The starting design was a 63-residue minibinder with three helices, and it had no well-defined way of sitting on its target, a beta-lactamase-inhibitor-like, PepSY-like protein from Bacteroidota. Every structure described here, and every gain, loss or lack of change in binding, was computed rather than measured.

Target sequence, possibly a single domain of the protein: MKNKTLPLLAIVILAACTEKKQGTTPPEKTVEAFKTLHPKAVIEKWNDEPPIWEAKYSEGSEKGAVSFDQKNDVTETELVLSENALPNLEAIKGYITANYPKERILRCEKIVKTAGDTTYEIQITGKELIFDTAGNFIAEEPD

Starting binder sequence: QSLVEEAAREVEEALEALRRIDPEAYEEFRRDFLRIMRNRKASPRQKRRILEALADYIEELLA

Backbone model:
């Protein structure tokens, strides 16, 4: 069975002189949007990943990130978790032990996408492993 | 200057700090770092994220 979904090229026709800028410093409104969400957090770094701005932050022991689109709306949030805070930890560790027995878990994150599902991403030394809220393996980044 | 290059520099700085404290861990993580950098199939975003995670992991060991 073939997938009938046509590739959509969302190429916006832009005049060269009106091209959107995404430099090393985020717009003031993007910084303000972040501070509204996390008024006490420390912004550790801004990552310019067009067409988004990602703020990496800390607040006490909490570490995370918030991604904004060009309209300063949140598209994604990330929260660093300890391994023991993962849902269905035994299933997730079982998958990793079986398929990546020599890999080290570097980071566990809860990923909430505004227009999508919540997932849990486990960073091992070579790739990201993605699990759903039930602890089922969904995907890994391409090899 | 790319985000991957910035993240790689963070790992290199963490590795240098680790070398004097724990040479065995230094060699292990140096090999991990090289493996990440040699991964031709990882996207730039994926490399950045893994490198940032590695740097943070090493920095927690130093804390």
């Amino acid at each position: 069975m073939k997938n009938k979904t046509l590739p959509l090229l969302a190429i916006v026709i832009l005049a060269a002189c009106t091209e959107k800028k995404q430099g090393t410093t985020p717009p003031e409104k993007t910084v303000e949007a972040f501070k509204t969400l996390h008024p006490k957090a420390v912004i550790e770094k801004w990552n310019d990943e067009p067409p988004i701005w990602e703020a990496k932050y800390s607040e006490g022991s909490e570490k995370g990130a918030v991604s904004f689109d060009q309209k300063n709306d949140v598209t994604e949030t990330e929260l660093v978790l300890s391994e023991n805070a993962l849902p269905n930890l035994e299933a997730i560790k079982g998958y990793i032990t079986a398929n990546y027995p020599k890999e080290r878990i570097l980071r566990c994150e809860k990923i909430v996408k505004t227009a999508g599902d919540t997932t849990y991403e486990i960073q091992i030394t070579g790739k990201e492993l993605i699990f759903d809220t039930a602890g089922n393996f969904i995907a890994e980044e391409p090899d | 200057q790319s985000l991957v290059e910035e993240a790689a520099r963070e790992v290199e700085e963490a590795l240098e700090a680790l070398r004097r404290i724990d040479p065995e861990a230094y060699e292990e993580f140096r090999r991990d770092f090289l493996r990440i950098m040699r991964n031709r199939k990882a996207s730039p975003r994926q490399k950045r994220r893994i490198l940032e995670a590695l740097a943070d992991y090493i920095e927690e060991l130093l804390a």

Each mutant was made from the working design, meaning the best one up to that point, and was compared with it.

## Position 29, helix 2

The F29L mutant's predicted affinity for the target was higher than that of the starting design. The binder now settled into a defined pose, with its Leu29 against target Arg104. Leucine may fit the aliphatic stretch of that arginine better than a rigid ring does, though there was no reliable earlier pose to compare. F29L was carried forward.

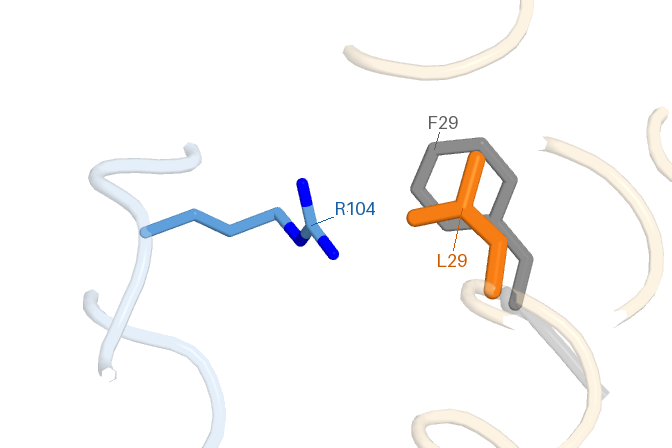
F29L beside target Arg104, with the old side chain in gray, the new one in orange and the target residue in blue. The close-ups each come from a single predicted structure, whose polar contacts are dashed; the text counts only contacts that most of the models share.

## Position 57, helix 3

For Y57E, computed binding to the target was lower. Binder Tyr57 had rested against target Arg104 and Leu106, and with glutamate there the pose became uncertain. A broad ring probably covers the leucine and the arginine's stem in a way that a carboxylate cannot, even with a positive charge nearby. Tyrosine stayed.

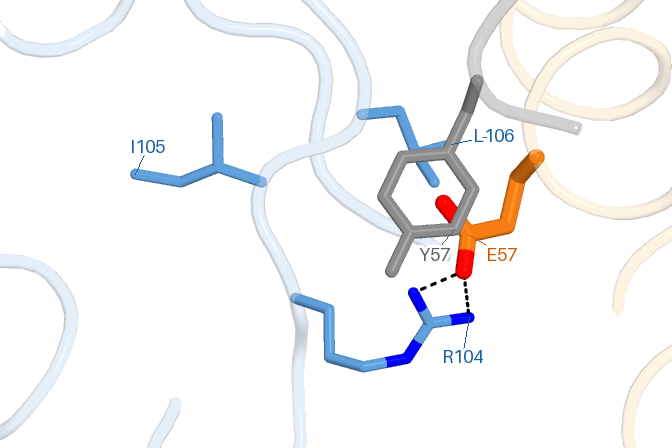
Y57E with target Arg104, Ile105 and Leu106.

## Position 32, helix 2

Predicted affinity following D32T turned out far lower. Binder Asp32 had formed a salt bridge with target Arg104 and touched target Thr125, whereas the mutant could not be placed reliably. Threonine has no charge to offer the arginine, which suggested that this ion pair helped to locate helix 2. Aspartate was retained.

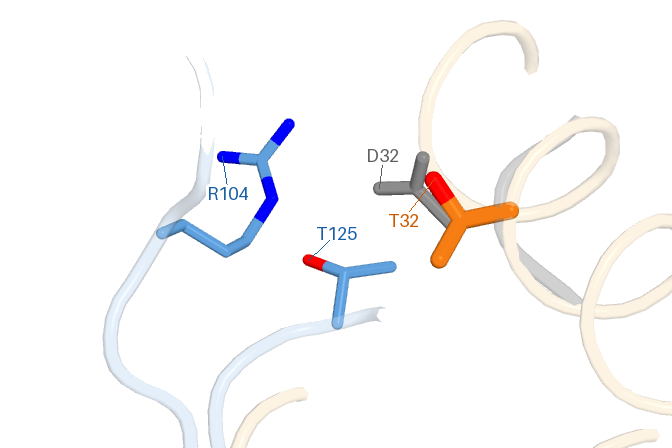
D32T laid onto the earlier design's pose, with target Arg104 and Thr125.

## Position 35, helix 2

The modeled complex suggested that R35H left binding about where it was in the working design. Binder Arg35 had paired with target Glu103 and leaned on target Thr125, while histidine made no persistent contact. That bridge apparently added little, as often happens where water competes for the charges. The substitution was not adopted.

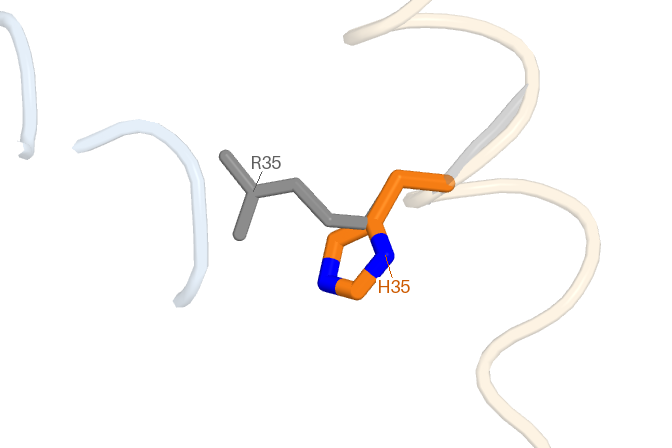
R35H, with the old binder laid onto the new pose and no target residue close enough to draw.

## Position 13, helix 1

Once E13A was in the sequence, expected affinity was higher. Neither side chain had a lasting contact with the target, but elsewhere binder Leu3 now met target Glu49, binder Lys41 met target Pro142, and binder Arg48 met target Asn47. The effect was presumably indirect: alanine favors a helix, and shedding a negative charge may help near an acid-rich surface. E13A joined F29L in the working design.

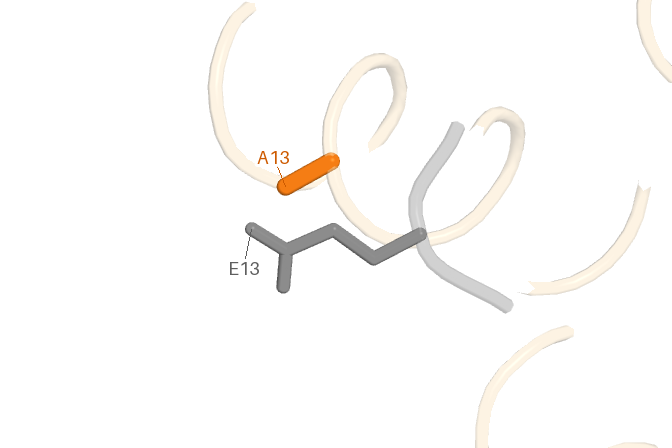
E13A, with no target residue near enough to be drawn.

## Position 46, helix 3

Compared with the working design, the Q46L mutant had a much higher predicted affinity. Binder Gln46 had lain against target Glu141 and Pro142, and leucine lay against target Glu128 and Glu141. Glutamates have nonpolar methylene groups behind their charged tips, and leucine may cover these without the cost of burying an amide.

Binder Glu59 also gained a salt bridge to target Lys63. Binder Glu6 lost its bridge to target Lys45, and binder Arg49 and Ile50 stopped packing against target Glu128 and Gly126, respectively. Q46L was kept, making the working design F29L+E13A+Q46L.

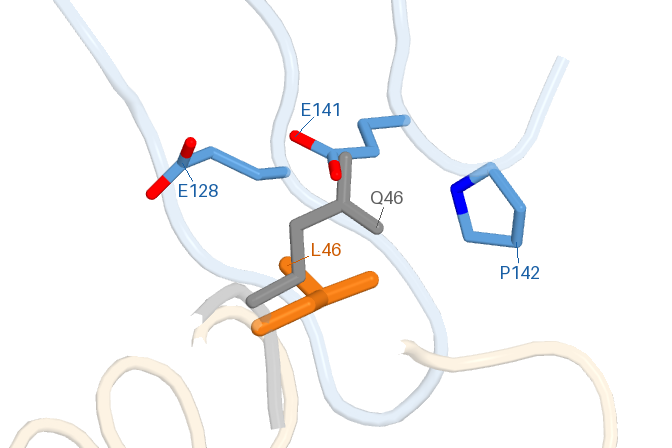
Q46L with target Glu128, Glu141 and Pro142.

## Arginine at position 46

For L46R, modeled binding was far lower. Arginine kept the packing against target Glu141 and added a salt bridge to it, but lost leucine's contact with target Glu128. Binder Lys41 left target Pro142, while binder Arg49 and Ile50 resumed their earlier packing. The new ion pair seemingly could not repay the loss of a compact nonpolar fit, and leucine stayed.

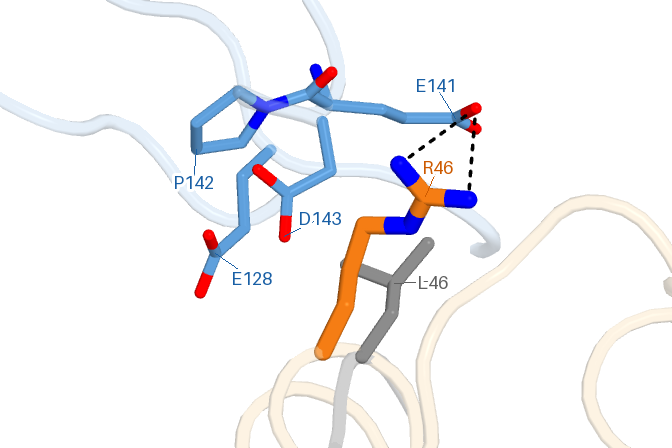
L46R with target Glu128, Glu141, Pro142 and Asp143.

## Position 45, helix 3

Computed affinity following R45M fell sharply. Binder Arg45 had made a salt bridge with target Glu49, and with methionine the binder had no dependable pose. Methionine preserves much of arginine's length, so the missing charged tip was the likely cause. The mutant was set aside.

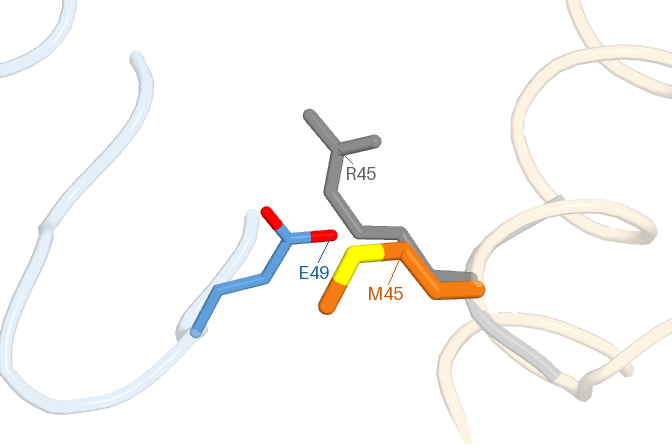
R45M laid onto the earlier design's pose, with target Glu49.

## Position 41, in a loop

The modeled complex suggested that K41L greatly loosened binding. Binder Lys41 had rested on target Pro142, but leucine found no stable partner. The bridge from binder Glu59 to target Lys63 also went, although binder Arg49 gained packing against target Glu128 and binder Ile50 against target Gln123. Lysine's reach, or its charge near the target's acidic C-terminal end, may have mattered. It was retained.

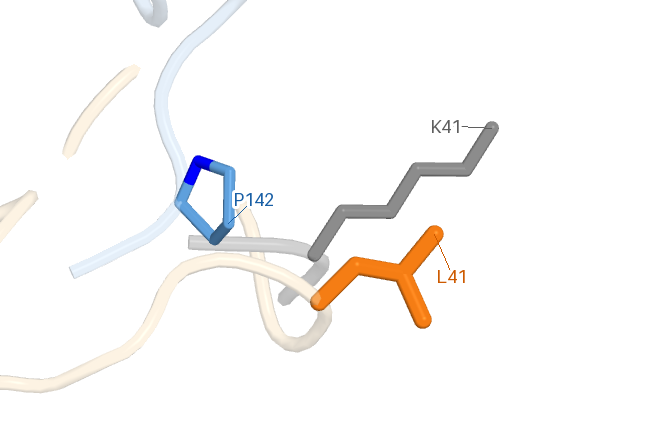
K41L with target Pro142.

## Position 43, in a loop

With S43Y in the sequence, predicted affinity was far lower. Binder Ser43 had made no regular contact with the target, yet the tyrosine mutant lacked a clear pose, so lost contacts at this position did not explain the result. A large ring might crowd the interface or disturb the turn into helix 3. Serine stayed.

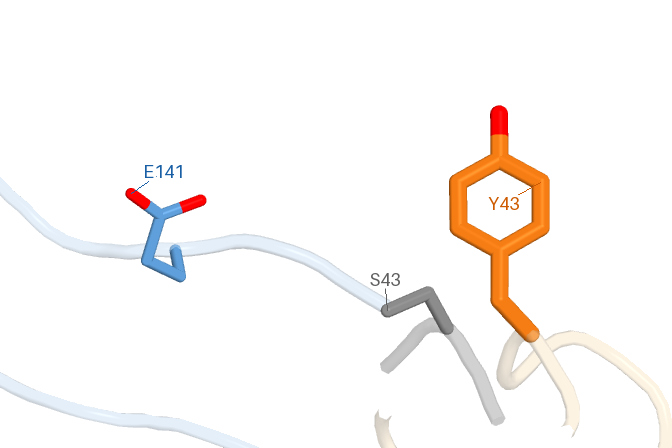
S43Y with target Glu141.

## Position 59, helix 3

The E59A mutant's computed affinity was about the same as that of the working design. The salt bridge from binder Glu59 to target Lys63 disappeared, and alanine put nothing in its place. This pairing near the end of the helix therefore looked dispensable. The working design kept its glutamate.

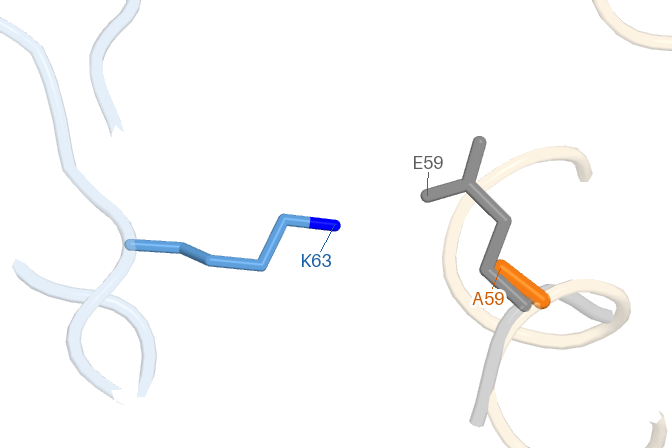
E59A with target Lys63.

## Position 54, helix 3

For L54F, predicted binding was lower. Both side chains touched target Leu106, and the mutant lost the bridge from binder Glu59 to target Lys63. Since E59A had removed that bridge at no clear cost, a likelier explanation was that the larger ring fitted less well and nudged the helix. Leucine was retained.

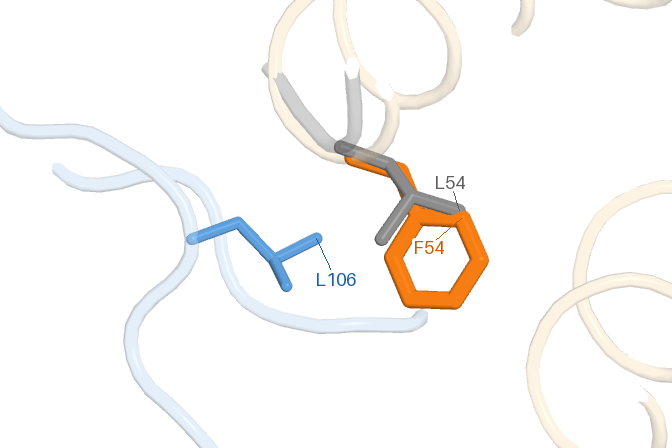
L54F with target Leu106.

## Glutamate at position 45

Modeled affinity following R45E turned out much lower. The bridge from binder Arg45 to target Glu49 was no longer possible, and the binder's placement became uncertain. In the old pose, one acid would have faced another. Neutral methionine had also fared badly, so loss of the positive charge may have been enough even without repulsion. Arginine stayed.

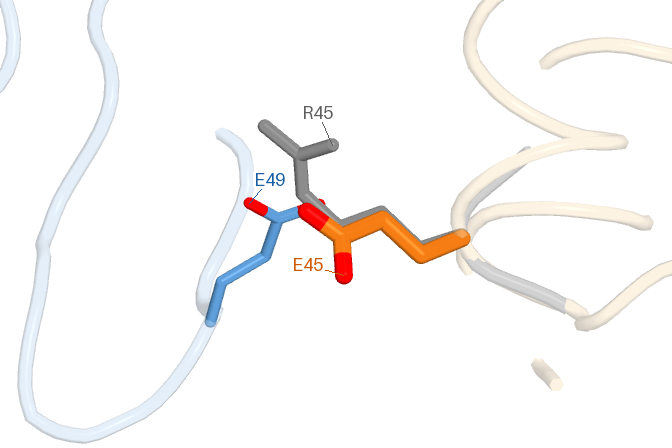
R45E laid onto the earlier design's pose, with target Glu49.

## Position 52, helix 3

The modeled complex pointed to far weaker binding for E52R. Binder Glu52 had bridged to target Lys45 and Lys56 and hydrogen-bonded to target Asn47, despite lying close to target Glu54. Arginine gave up those interactions and put a positive charge beside target Lys45, so the lysines appeared to dictate which charge suited this spot.

Helix 1 suffered too: binder Leu3 came away from target Asn47 and Glu49, and binder Glu10 lost its bridge to target Lys45. New packing of binder Ile50 against target Gln123 did not compensate, and the substitution was dropped.

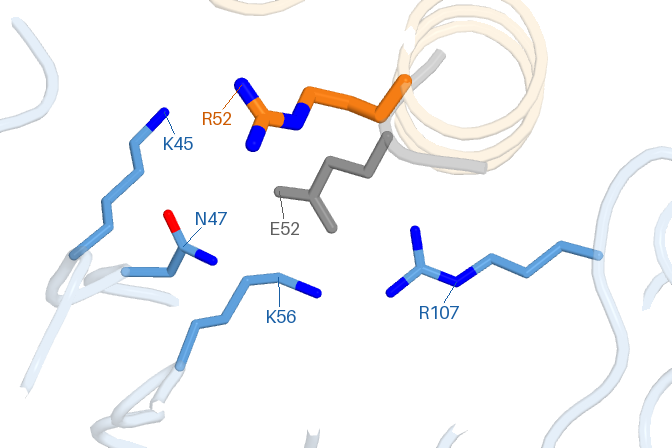
E52R with target Lys45, Asn47, Lys56 and Arg107.

## Position 3, helix 1

Once L3R was in place, expected affinity was lower. Binder Leu3 had sat against target Asn47 and Glu49. Arginine instead formed a salt bridge with target Asp48 and a hydrogen bond to the backbone of target Gly23. These polar contacts may not have covered the cost of ordering and desolvating a long side chain. Leucine stayed.

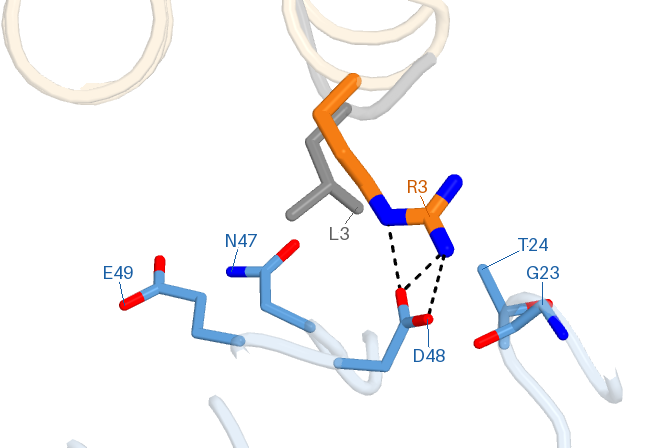
L3R with target Gly23, Thr24, Asn47, Asp48 and Glu49.

## Isoleucine at position 41

The K41I mutant's predicted affinity was far below that of the working design. Like leucine, isoleucine lost the contact with target Pro142. Binder Arg48 stopped packing against target Asn47 and binder Glu59 parted from target Lys63, while binder Glu6 regained target Lys45 and binder Ile50 regained target Gly126. Both branched hydrophobic residues thus seemed poor replacements for a long, flexible cation, and lysine was kept.

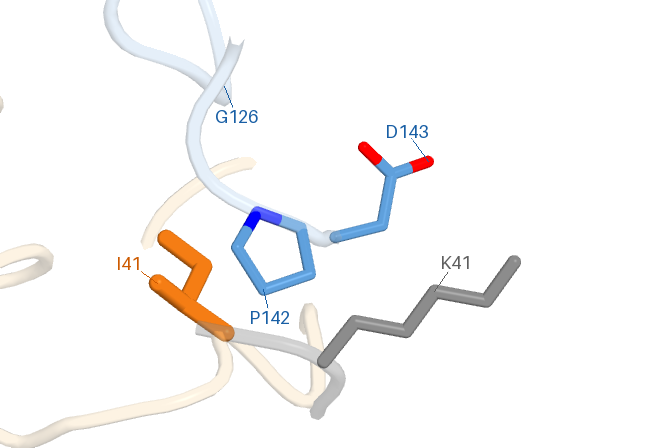
K41I with target Gly126, Pro142 and Asp143.

## Tyrosine at position 32

For D32Y, computed binding was much lower. Where binder Asp32 had engaged target Arg104 and Thr125, tyrosine left the complex without a settled arrangement. Small threonine and bulky tyrosine had now fared alike, which implicated the lost negative charge more than size alone. Aspartate stayed.

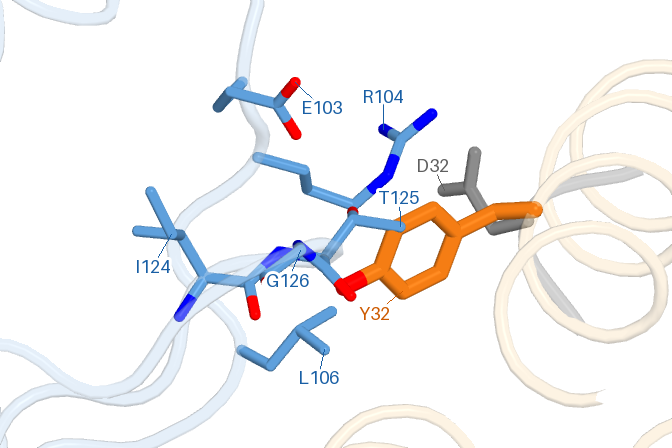
D32Y laid onto the earlier design's pose, with target Glu103, Arg104, Leu106, Ile124, Thr125 and Gly126.

## Asparagine at position 46

Predicted affinity following L46N dropped steeply. Asparagine still touched target Glu141 but not target Glu128. Binder Lys41 and Glu59 lost their partners, and binder Glu6, Arg49 and Ile50 recovered the contacts they had made with glutamine at this position. Asparagine resembles leucine in shape, so its polarity was the probable drawback, consistent with glutamine and arginine also trailing leucine. The mutant was not carried forward.

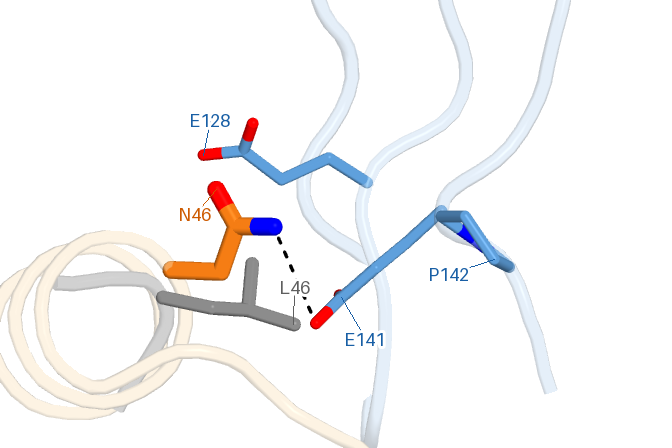
L46N with target Glu128, Glu141 and Pro142.

## The resulting design and the target's preferences

The best design overall was F29L+E13A+Q46L. It was predicted to bind far better than the start, with a well-defined interface on the target's strands and adjoining loops.

Final binder sequence: QSLVEEAAREVEAALEALRRIDPEAYEELRRDFLRIMRNRKASPRLKRRILEALADYIEELLA

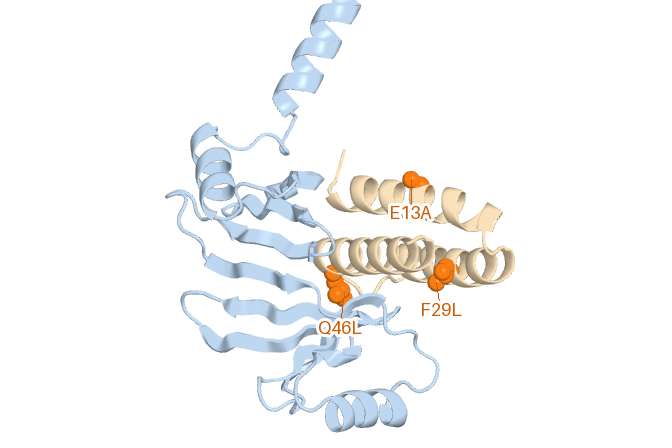
The whole final complex, with the target in pale blue, the binder in pale orange and the side chains that differ from the start as orange spheres.

The predictions favored a binder whose charges matched the target patch by patch, with helix 3 supplying most of the interface. The best-supported choices were binder Arg45 opposite target Glu49, binder Glu52 by target Lys45 and Lys56, and, on helix 2, binder Asp32 at target Arg104. In the final model, binder Arg48 also paired with target Glu49 and Glu54, binder Arg49 with target Glu78, Glu109, Glu121 and Glu128, and binder Asp56 with target Lys63 and Arg107. Those positions were never substituted, and a bridge alone did not establish importance, since binder Arg35 and Glu59 could each be replaced with little predicted effect.

Between the charges, the predictions favored nonpolar side chains of moderate size: leucine at binder position 46 above all, and also at 3, 29 and 54. They preferred tyrosine to glutamate at binder position 57, over target Arg104 and Leu106, and alanine to glutamate at binder position 13, away from direct contact. The binder's loop did best with lysine at 41 and a small serine at 43.

The changes to avoid, by these predictions, were removing or reversing the key charges, placing aromatic bulk at binder positions 29, 43 or 54, putting a branched hydrophobic residue at 41, and trading the leucines at 3 or 46 for polar side chains, even ones that gained a salt bridge.